# Mutating a minibinder against Cas2

An aspartate sits on a strand beside a patch of leucines at the binding site on our target, the CRISPR-associated endonuclease Cas2 from Gammaproteobacteria.

Target sequence: MTTKPLWLIGYDISCPRRLRRMQRRCAEAGWPLQKSLYLLPLSHEERLTLCDELKALIEPEQDRLLCLPFAVVEGSFHLGPRDPVLLFHDDPRLADYVF

Starting 94-residue minibinder: SEKTKLIVENLKGIIKFLERPKSEEEREFIEKMKEIVKKVEKGEFTKEDLEEFKKARKEYIKYLKESGLKSKHTVEGKASVTNYFLYLLNLYLQ

The predicted pose of the binder on its target:
């Protein structure tokens, strides 16, 4: 199958400029799940490259970055890439990501 | 199982993300999350534990909002990651 794994990116950034940069970069690669949480479809190689980019956007002493494999199993989310919607398991866009 | 392993990995990652103890209230909540992970690893996590955690999370978020020590974005971020923690626990119990 050609689907990419989903990764959960979370962040806690104190500086407004760095926050805007992080939000912009995450929006280019995926879509928001909730405030400060994004779902990004990335191959293994793409994840490594992106994580290096995101690390360069933060100040390690002030900011935090979370990158986790996303748990899409029975009861998977309904995901809306343009709207901040609650995820539910019957979204056809997630059908290929259910484990 | 693979489902349980993925859930535990995510739970631990969220705890590590939150683990910068700043106050006794925050430390207490983090310790409760760690206790939950131990129960999940042992297969001992129950629906009663879930309801207790929901109450603890509500108190934790209320504390963050009322303390005034955290920015709005930080409170929202912590609410989001702990909501995902709660989602994973529901998924485990299914």
């Amino acid at each position: 199958m050609t689907t990419k794994p989903l990764w959960l990116i979370g962040y806690d950034i104190s500086c407004p400029r760095r926050l805007r940069r992080m939000q912009r970069r995450c929006a280019e690669a995926g879509w928001p799940l909730q405030k400060s949480l994004y779902l990004l479809p990335l191959s293994h190689e793409e994840r490594l490259t992106l994580c290096d980019e995101l690390k360069a956007l933060i100040e390690p002493e002030q900011d935090r970055l979370l990158c986790l494999p996303f748990a899409v199993v029975e009861g998977s989310f309904h995901l809306g890439p343009r709207d901040p919607v609650l995820l539910f398991h019957d979204d056809p866009r997630l059908a290929d990501y259910v484990f | 199982s693979e489902k349980t392993k993925l859930i535990v990995e995510n739970l631990k990652g969220i705890i590590k993300f939150l683990e910068r103890p700043k106050s006794e209230e925050e430390r207490e909540f983090i310790e409760k999350m760690k206790e939950i992970v131990k129960k999940v690893e042992k297969g001992e996590f129950t629906k009663e534990d879930l309801e207790e955690f929901k109450k603890a999370r509500k108190e934790y978020i209320k504390y963050l909002k009322e303390s005034g020590l955290k920015s709005k974005h930080t409170v929202e971020g912590k609410a989001s990651v702990t909501n995902y923690f709660l989602y994973l626990l529901n998924l485990y119990l299914q």

That aspartate is D12. The binder's helix 4 meets it, along with target K35 and L37, while helix 1 lies along target R64 to V73. All structures and binding outcomes here are computed, and none comes from an experiment. Each mutant alters the binder and is made from the current lead, the best design so far.

1. Predicted affinity after L6->I/Y87->F is reduced. In the current lead, L6 on helix 1 touches target P69 and A71, and Y87 on helix 4 rests against target F77. Both mutations are conservative, yet the mutant cannot be placed reliably, and either could be responsible.

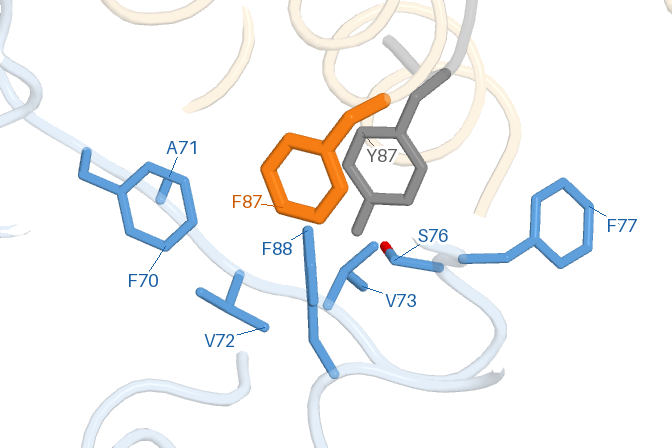
Y87->F near target F70, A71 and F77, with the old side chain gray, the new one orange and target residues blue. These views use one predicted model apiece and draw its polar contacts as dashes; some don't hold up in repeat predictions, and the text doesn't count them.

2. Modelled binding under R27->K/Y87->F is impaired, again with an uncertain pose. Binder R27, on helix 2, has no lasting target contact, so suspicion falls on the lost tyrosine hydroxyl, although Y87->F is not isolated.

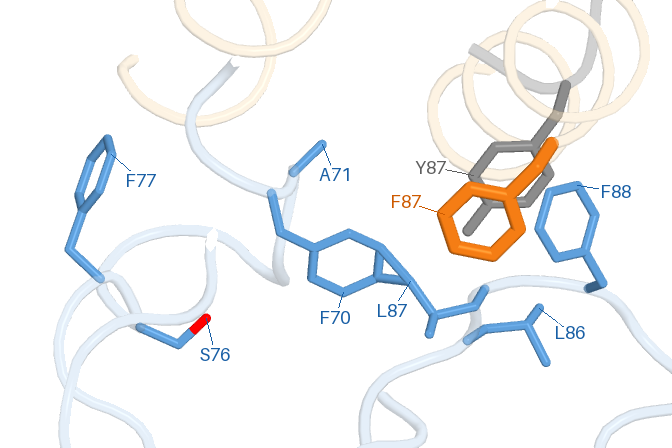
Y87->F among target S76, F77 and F88.

3. Against the current lead, the G13->F mutant loses heavily on predicted affinity. G13 on helix 1 only grazes target L66 and L68. No dependable complex emerges, probably because the ring is too large for the gap between helix and strand.

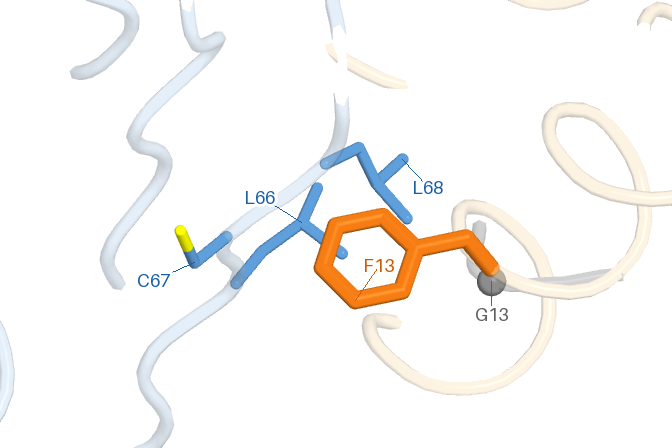
G13->F laid onto the earlier pose, beside target L66 and L68.

4. Computed binding with Y87->V worsens sharply, and the binder's placement becomes unclear. A short, branched valine may fail to reach target F77, and it generally suits a helix less well.

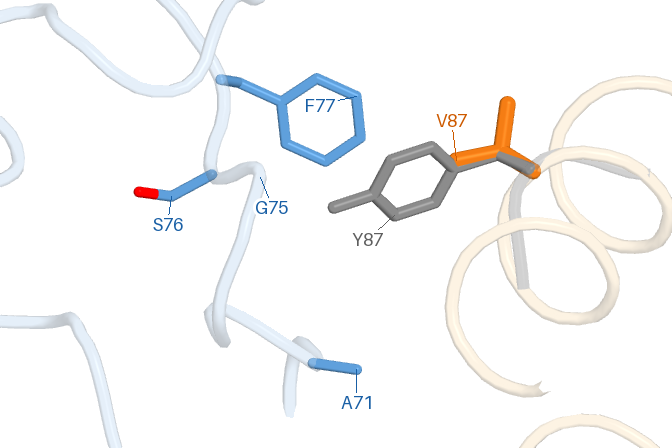
Y87->V laid onto the earlier pose, near target S76 and F77.

5. Expected affinity after E76->D/L91->I is essentially unchanged, and the mutations are not kept. On helix 4, D76 retains the salt bridge to target K35, and I91 takes over leucine's contact with target V73. Binder K72 also comes near the like-charged target K35. Similar chemistry seems to do a similar job at both positions.

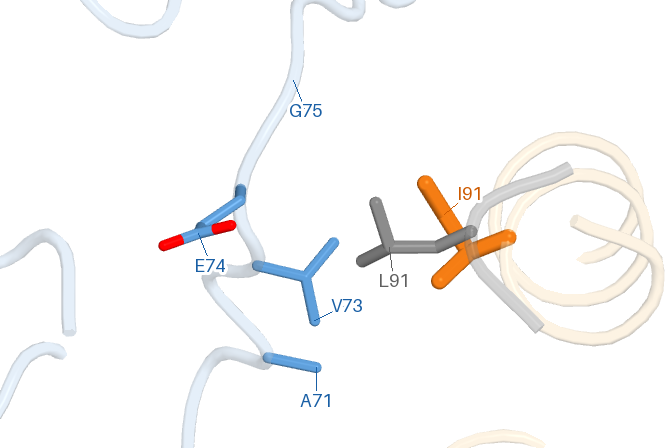
L91->I beside target V73.

6. Predicted binding under S80->R/N83->E is severely impaired. On helix 4, S80 hydrogen-bonds to the backbone of target K35 and lies against target L37, while N83 brushes target Q34. The mutant has no trustworthy pose. Arginine may overfill the serine's space, but the glutamate could also contribute.

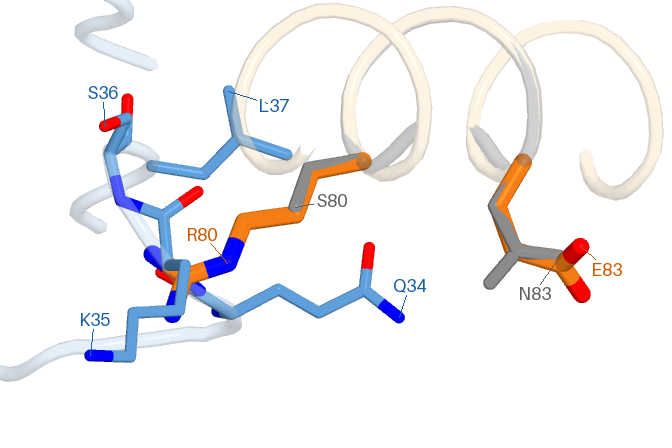
S80->R/N83->E laid onto the earlier pose, by target Q34, K35 and L37.

7. The G13->S/L91->R mutant loses to the current lead on modelled affinity, and its contacts are uncertain. Both mutations bring polar groups toward nonpolar surface, serine by target L66 and L68 and arginine where leucine covered target V73. Either could be costly.

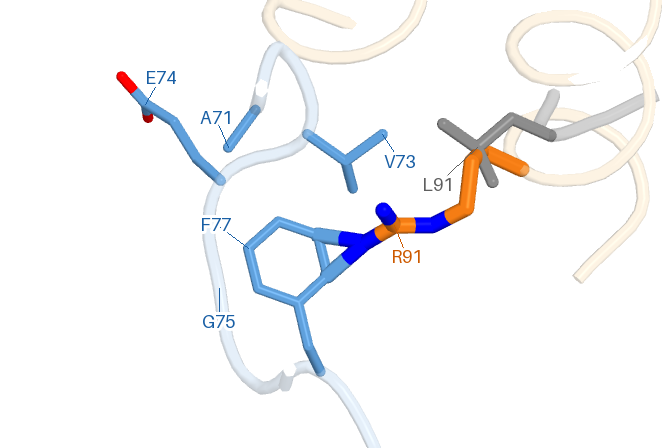
L91->R near target V73 and E74.

8. Predicted binding with T74->S improves, and this mutant becomes the current lead. On helix 4, serine keeps threonine's hydrogen bond to target D12 but no longer presses against it, and binder K78 gains a salt bridge to the same aspartate. Removing the methyl group plausibly lets these polar partners settle around the carboxylate.

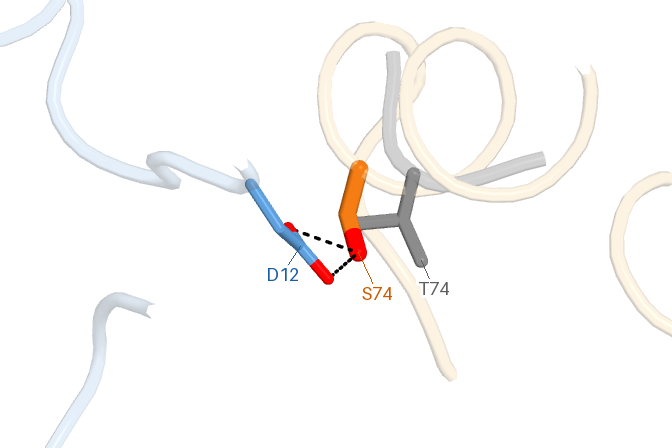
T74->S beside target D12.

9. Computed affinity after S80->T is greatly reduced. In the current lead, S80 nestles against target Q34 and L37, hydrogen-bonding to Q34 and the K35 backbone. Threonine keeps the hydroxyl but yields no reliable complex, suggesting that its branch does not fit.

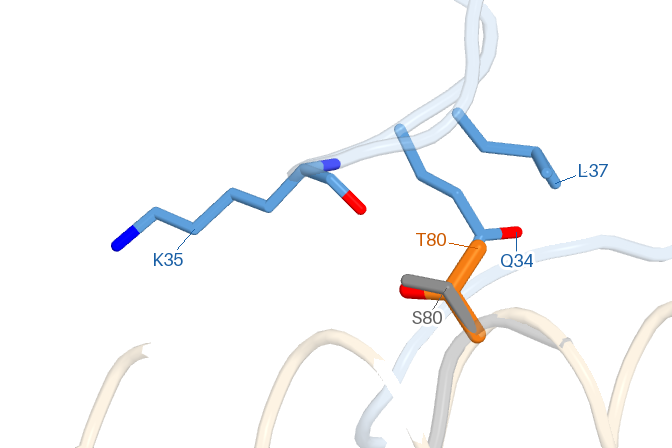
S80->T laid onto the earlier pose, with target Q34, K35 and L37.

10. Modelled binding under S80->A is impaired, though less severely. Alanine still touches target Q34 and L37 but loses both hydrogen bonds. This position appears to need a small side chain and to benefit from a hydroxyl.

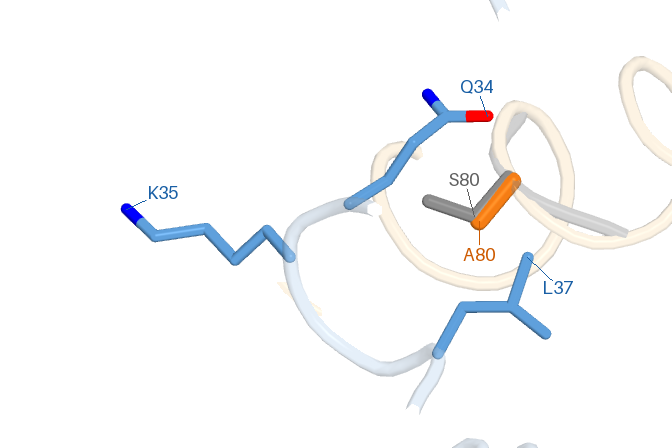
S80->A with target Q34, K35 and L37.

11. Against the current lead, the F17->A/S74->N mutant loses badly on predicted affinity and cannot be positioned with confidence. F17 on helix 1 spans target G10 to D12 and R64 to L66, a surface alanine is unlikely to cover. Asparagine may also disturb the hydrogen bond to target D12, so the blame cannot be divided.

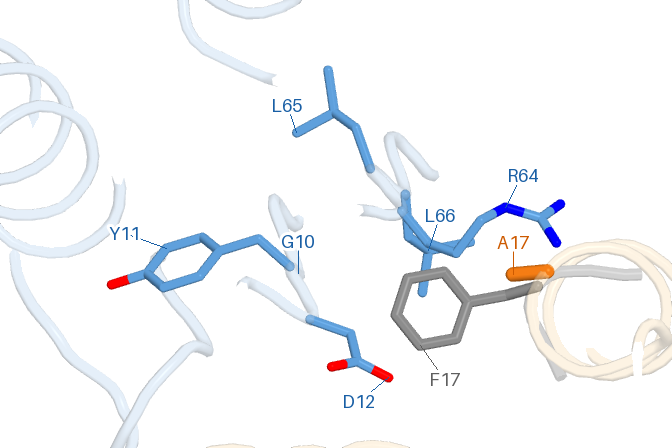
F17->A laid onto the earlier pose, over target G10 to D12 and R64 to L66.

12. Binding with E76->D/N83->A is predicted to worsen. Binder D76 still touches target K35 but lacks the salt bridge, and binder K72 brings a positive charge close to that lysine. A83, like the asparagine, only skims target Q34. The lost bridge may matter, although E76->D was tolerated in mutant 5.

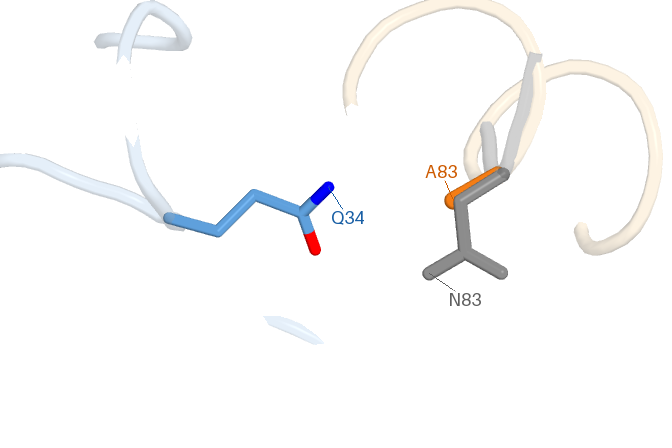
N83->A by target Q34, with the old binder laid onto the new pose.

13. Expected affinity after N10->M is reduced. N10 on helix 1 touches target L68 and hydrogen-bonds to the backbone of target P69; methionine touches both without that bond. Binder Y84 gains contact with L68 and a bond to the P69 backbone, but binder L6 lets go of target P69 and A71. The gains apparently fail to cover the losses.

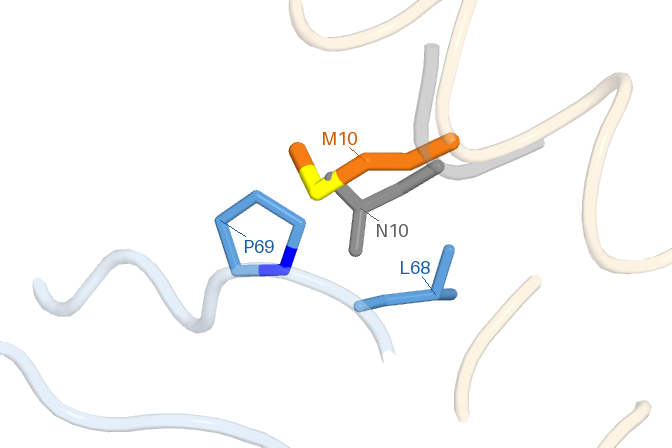
N10->M against target L68 and P69.

14. Computed binding under E9->K/N10->A is impaired. Neither side chain at binder position 9 engages the target steadily. A10 keeps contact with target L68 but loses the bond to target P69, and binder L6 again leaves P69 and A71, hinting that this end of helix 1 loosens.

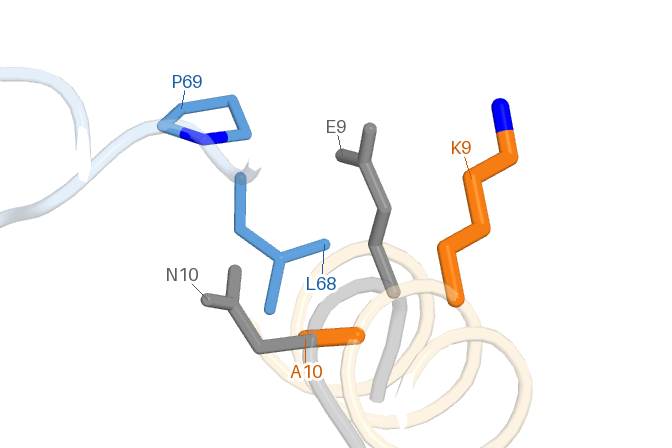
E9->K/N10->A near target L68 and P69.

15. The H73->Y/Y84->M mutant falls far behind the current lead on predicted affinity, with no dependable pose. On helix 4, H73 had rested on target L19, and Y84 on target L8 and F70. A larger ring may crowd the first site, or losing a ring may underfill the second.

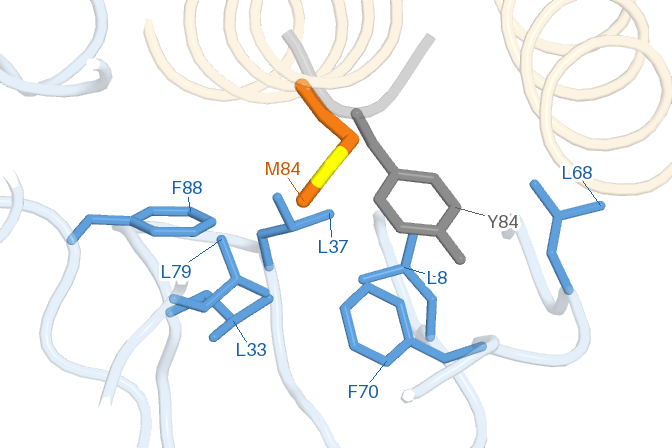
Y84->M among target L8, L68 and F70.

16. Modelled binding with N10->S/E76->D improves, and both mutations join T74->S in the current lead. S10 touches target L68 without the bond to target P69, so that bond seems dispensable. D76 keeps the salt bridge to target K35, with binder K72 nearby. Binder Y84 gains target L68, binder L6 loses target A71 but holds P69, and binder K16 loses its backbone hydrogen bond to target R64. These mixed changes do not clearly explain the gain.

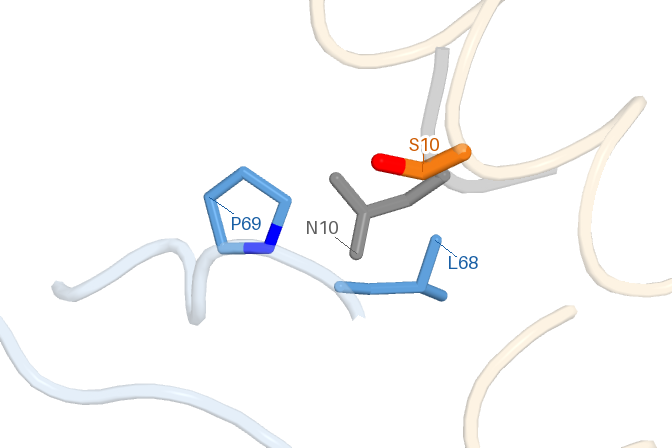
N10->S beside target L68 and P69.

17. Predicted affinity after I14->R/Q94->K is greatly reduced, and the complex is poorly defined. I14 on helix 1 had leaned on target L68, whereas the binder's terminal Q94 had no persistent contact. A charge forced against nonpolar surface is the likelier cause.

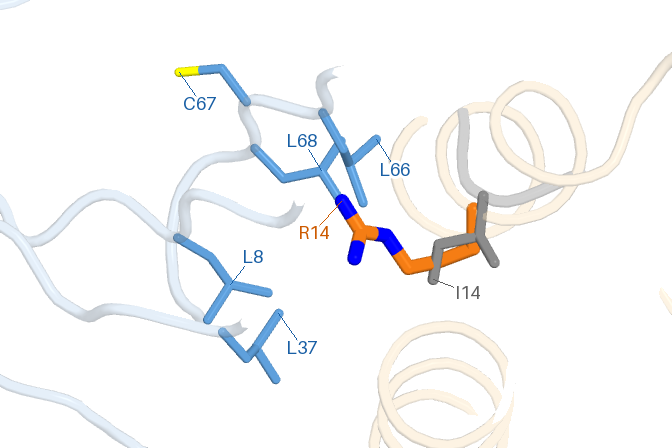
I14->R laid onto the earlier pose, near target L8, L37, L66 and L68.

18. Expected binding under G77->V/Y84->E is severely impaired, leaving no credible placement. G77 on helix 4 had grazed target Y11 and S36, where valine may be too bulky. Glutamate replaces a tyrosine that lay against target L8, L68 and F70 and hydrogen-bonded to the A71 backbone, probably a poor setting for a charge.

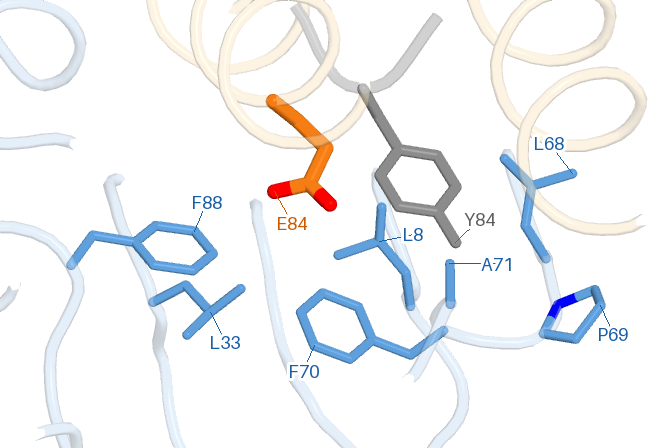
Y84->E among target L8, L68, F70 and A71.

19. Against the current lead, the G13->A/G77->A mutant wins by a wide margin on predicted affinity, and both mutations are kept. A13 brushes target L68 as well as L66, and A77 trades faint contact with target Y11 and S36 for packing against D12. Binder H73 gains contact with target Y11 and D12 and a hydrogen bond to the I13 backbone. The alanines may steady their helices and fill small gaps, but neither can be credited alone.

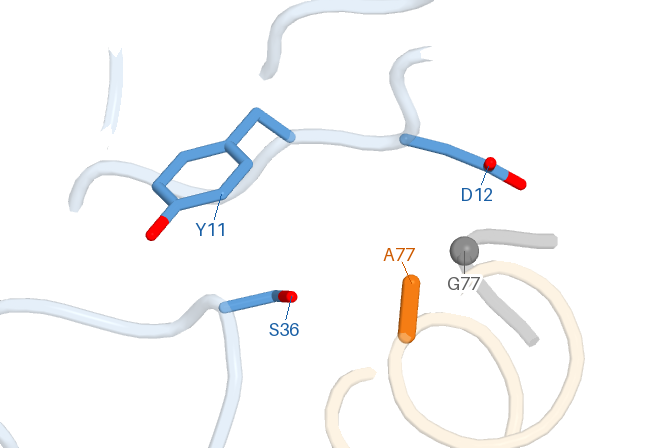
G77->A beside target Y11, D12 and S36.

This last mutant is the best design overall. It carries N10->S/G13->A/T74->S/E76->D/G77->A and is predicted to bind far better than the start, with a confidently modelled interface.

Final sequence: SEKTKLIVESLKAIIKFLERPKSEEEREFIEKMKEIVKKVEKGEFTKEDLEEFKKARKEYIKYLKESGLKSKHSVDAKASVTNYFLYLLNLYLQ

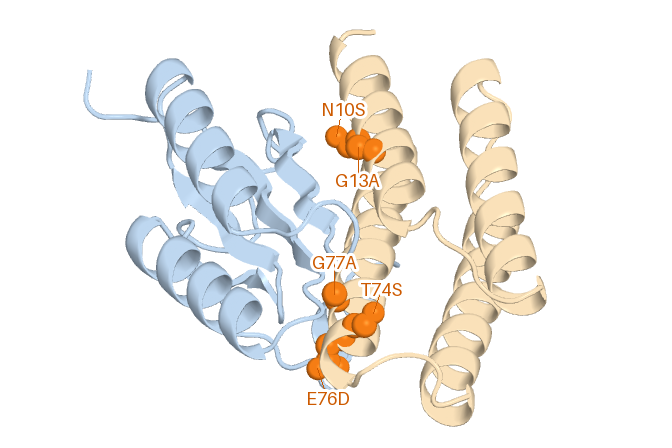
The final complex, with the target pale blue, the binder pale orange and side chains that differ from the start as orange spheres.

The predictions favor a binder that covers the target's strands with aromatic and nonpolar side chains: F17 over target G10 to D12 and R64 to L66, Y84 against target L8, L68 and F70, and I14 on target L68. At the edge, they favor tyrosine at binder position 87, which ends up against target L79, and leucine or isoleucine at 91, by target V73.

Around target D12, the favored binder residues are H73, a hydrogen-bonding S74 and a salt-bridging K78. Target K35 pairs with an acidic residue at binder position 76 and offers its backbone to S80, which outperforms both alanine and threonine. Serine at binder position 10 and alanines at 13 and 77 are favored too, though the evidence comes from paired mutations.

The predictions argue against bulky or branched side chains at binder positions 13, 77 and 80, charges at 14, 84 and 91, and removing the rings at 17, 84 and 87. Single mutations support those warnings at 13, 80 and 87; the rest are inferred from pairs.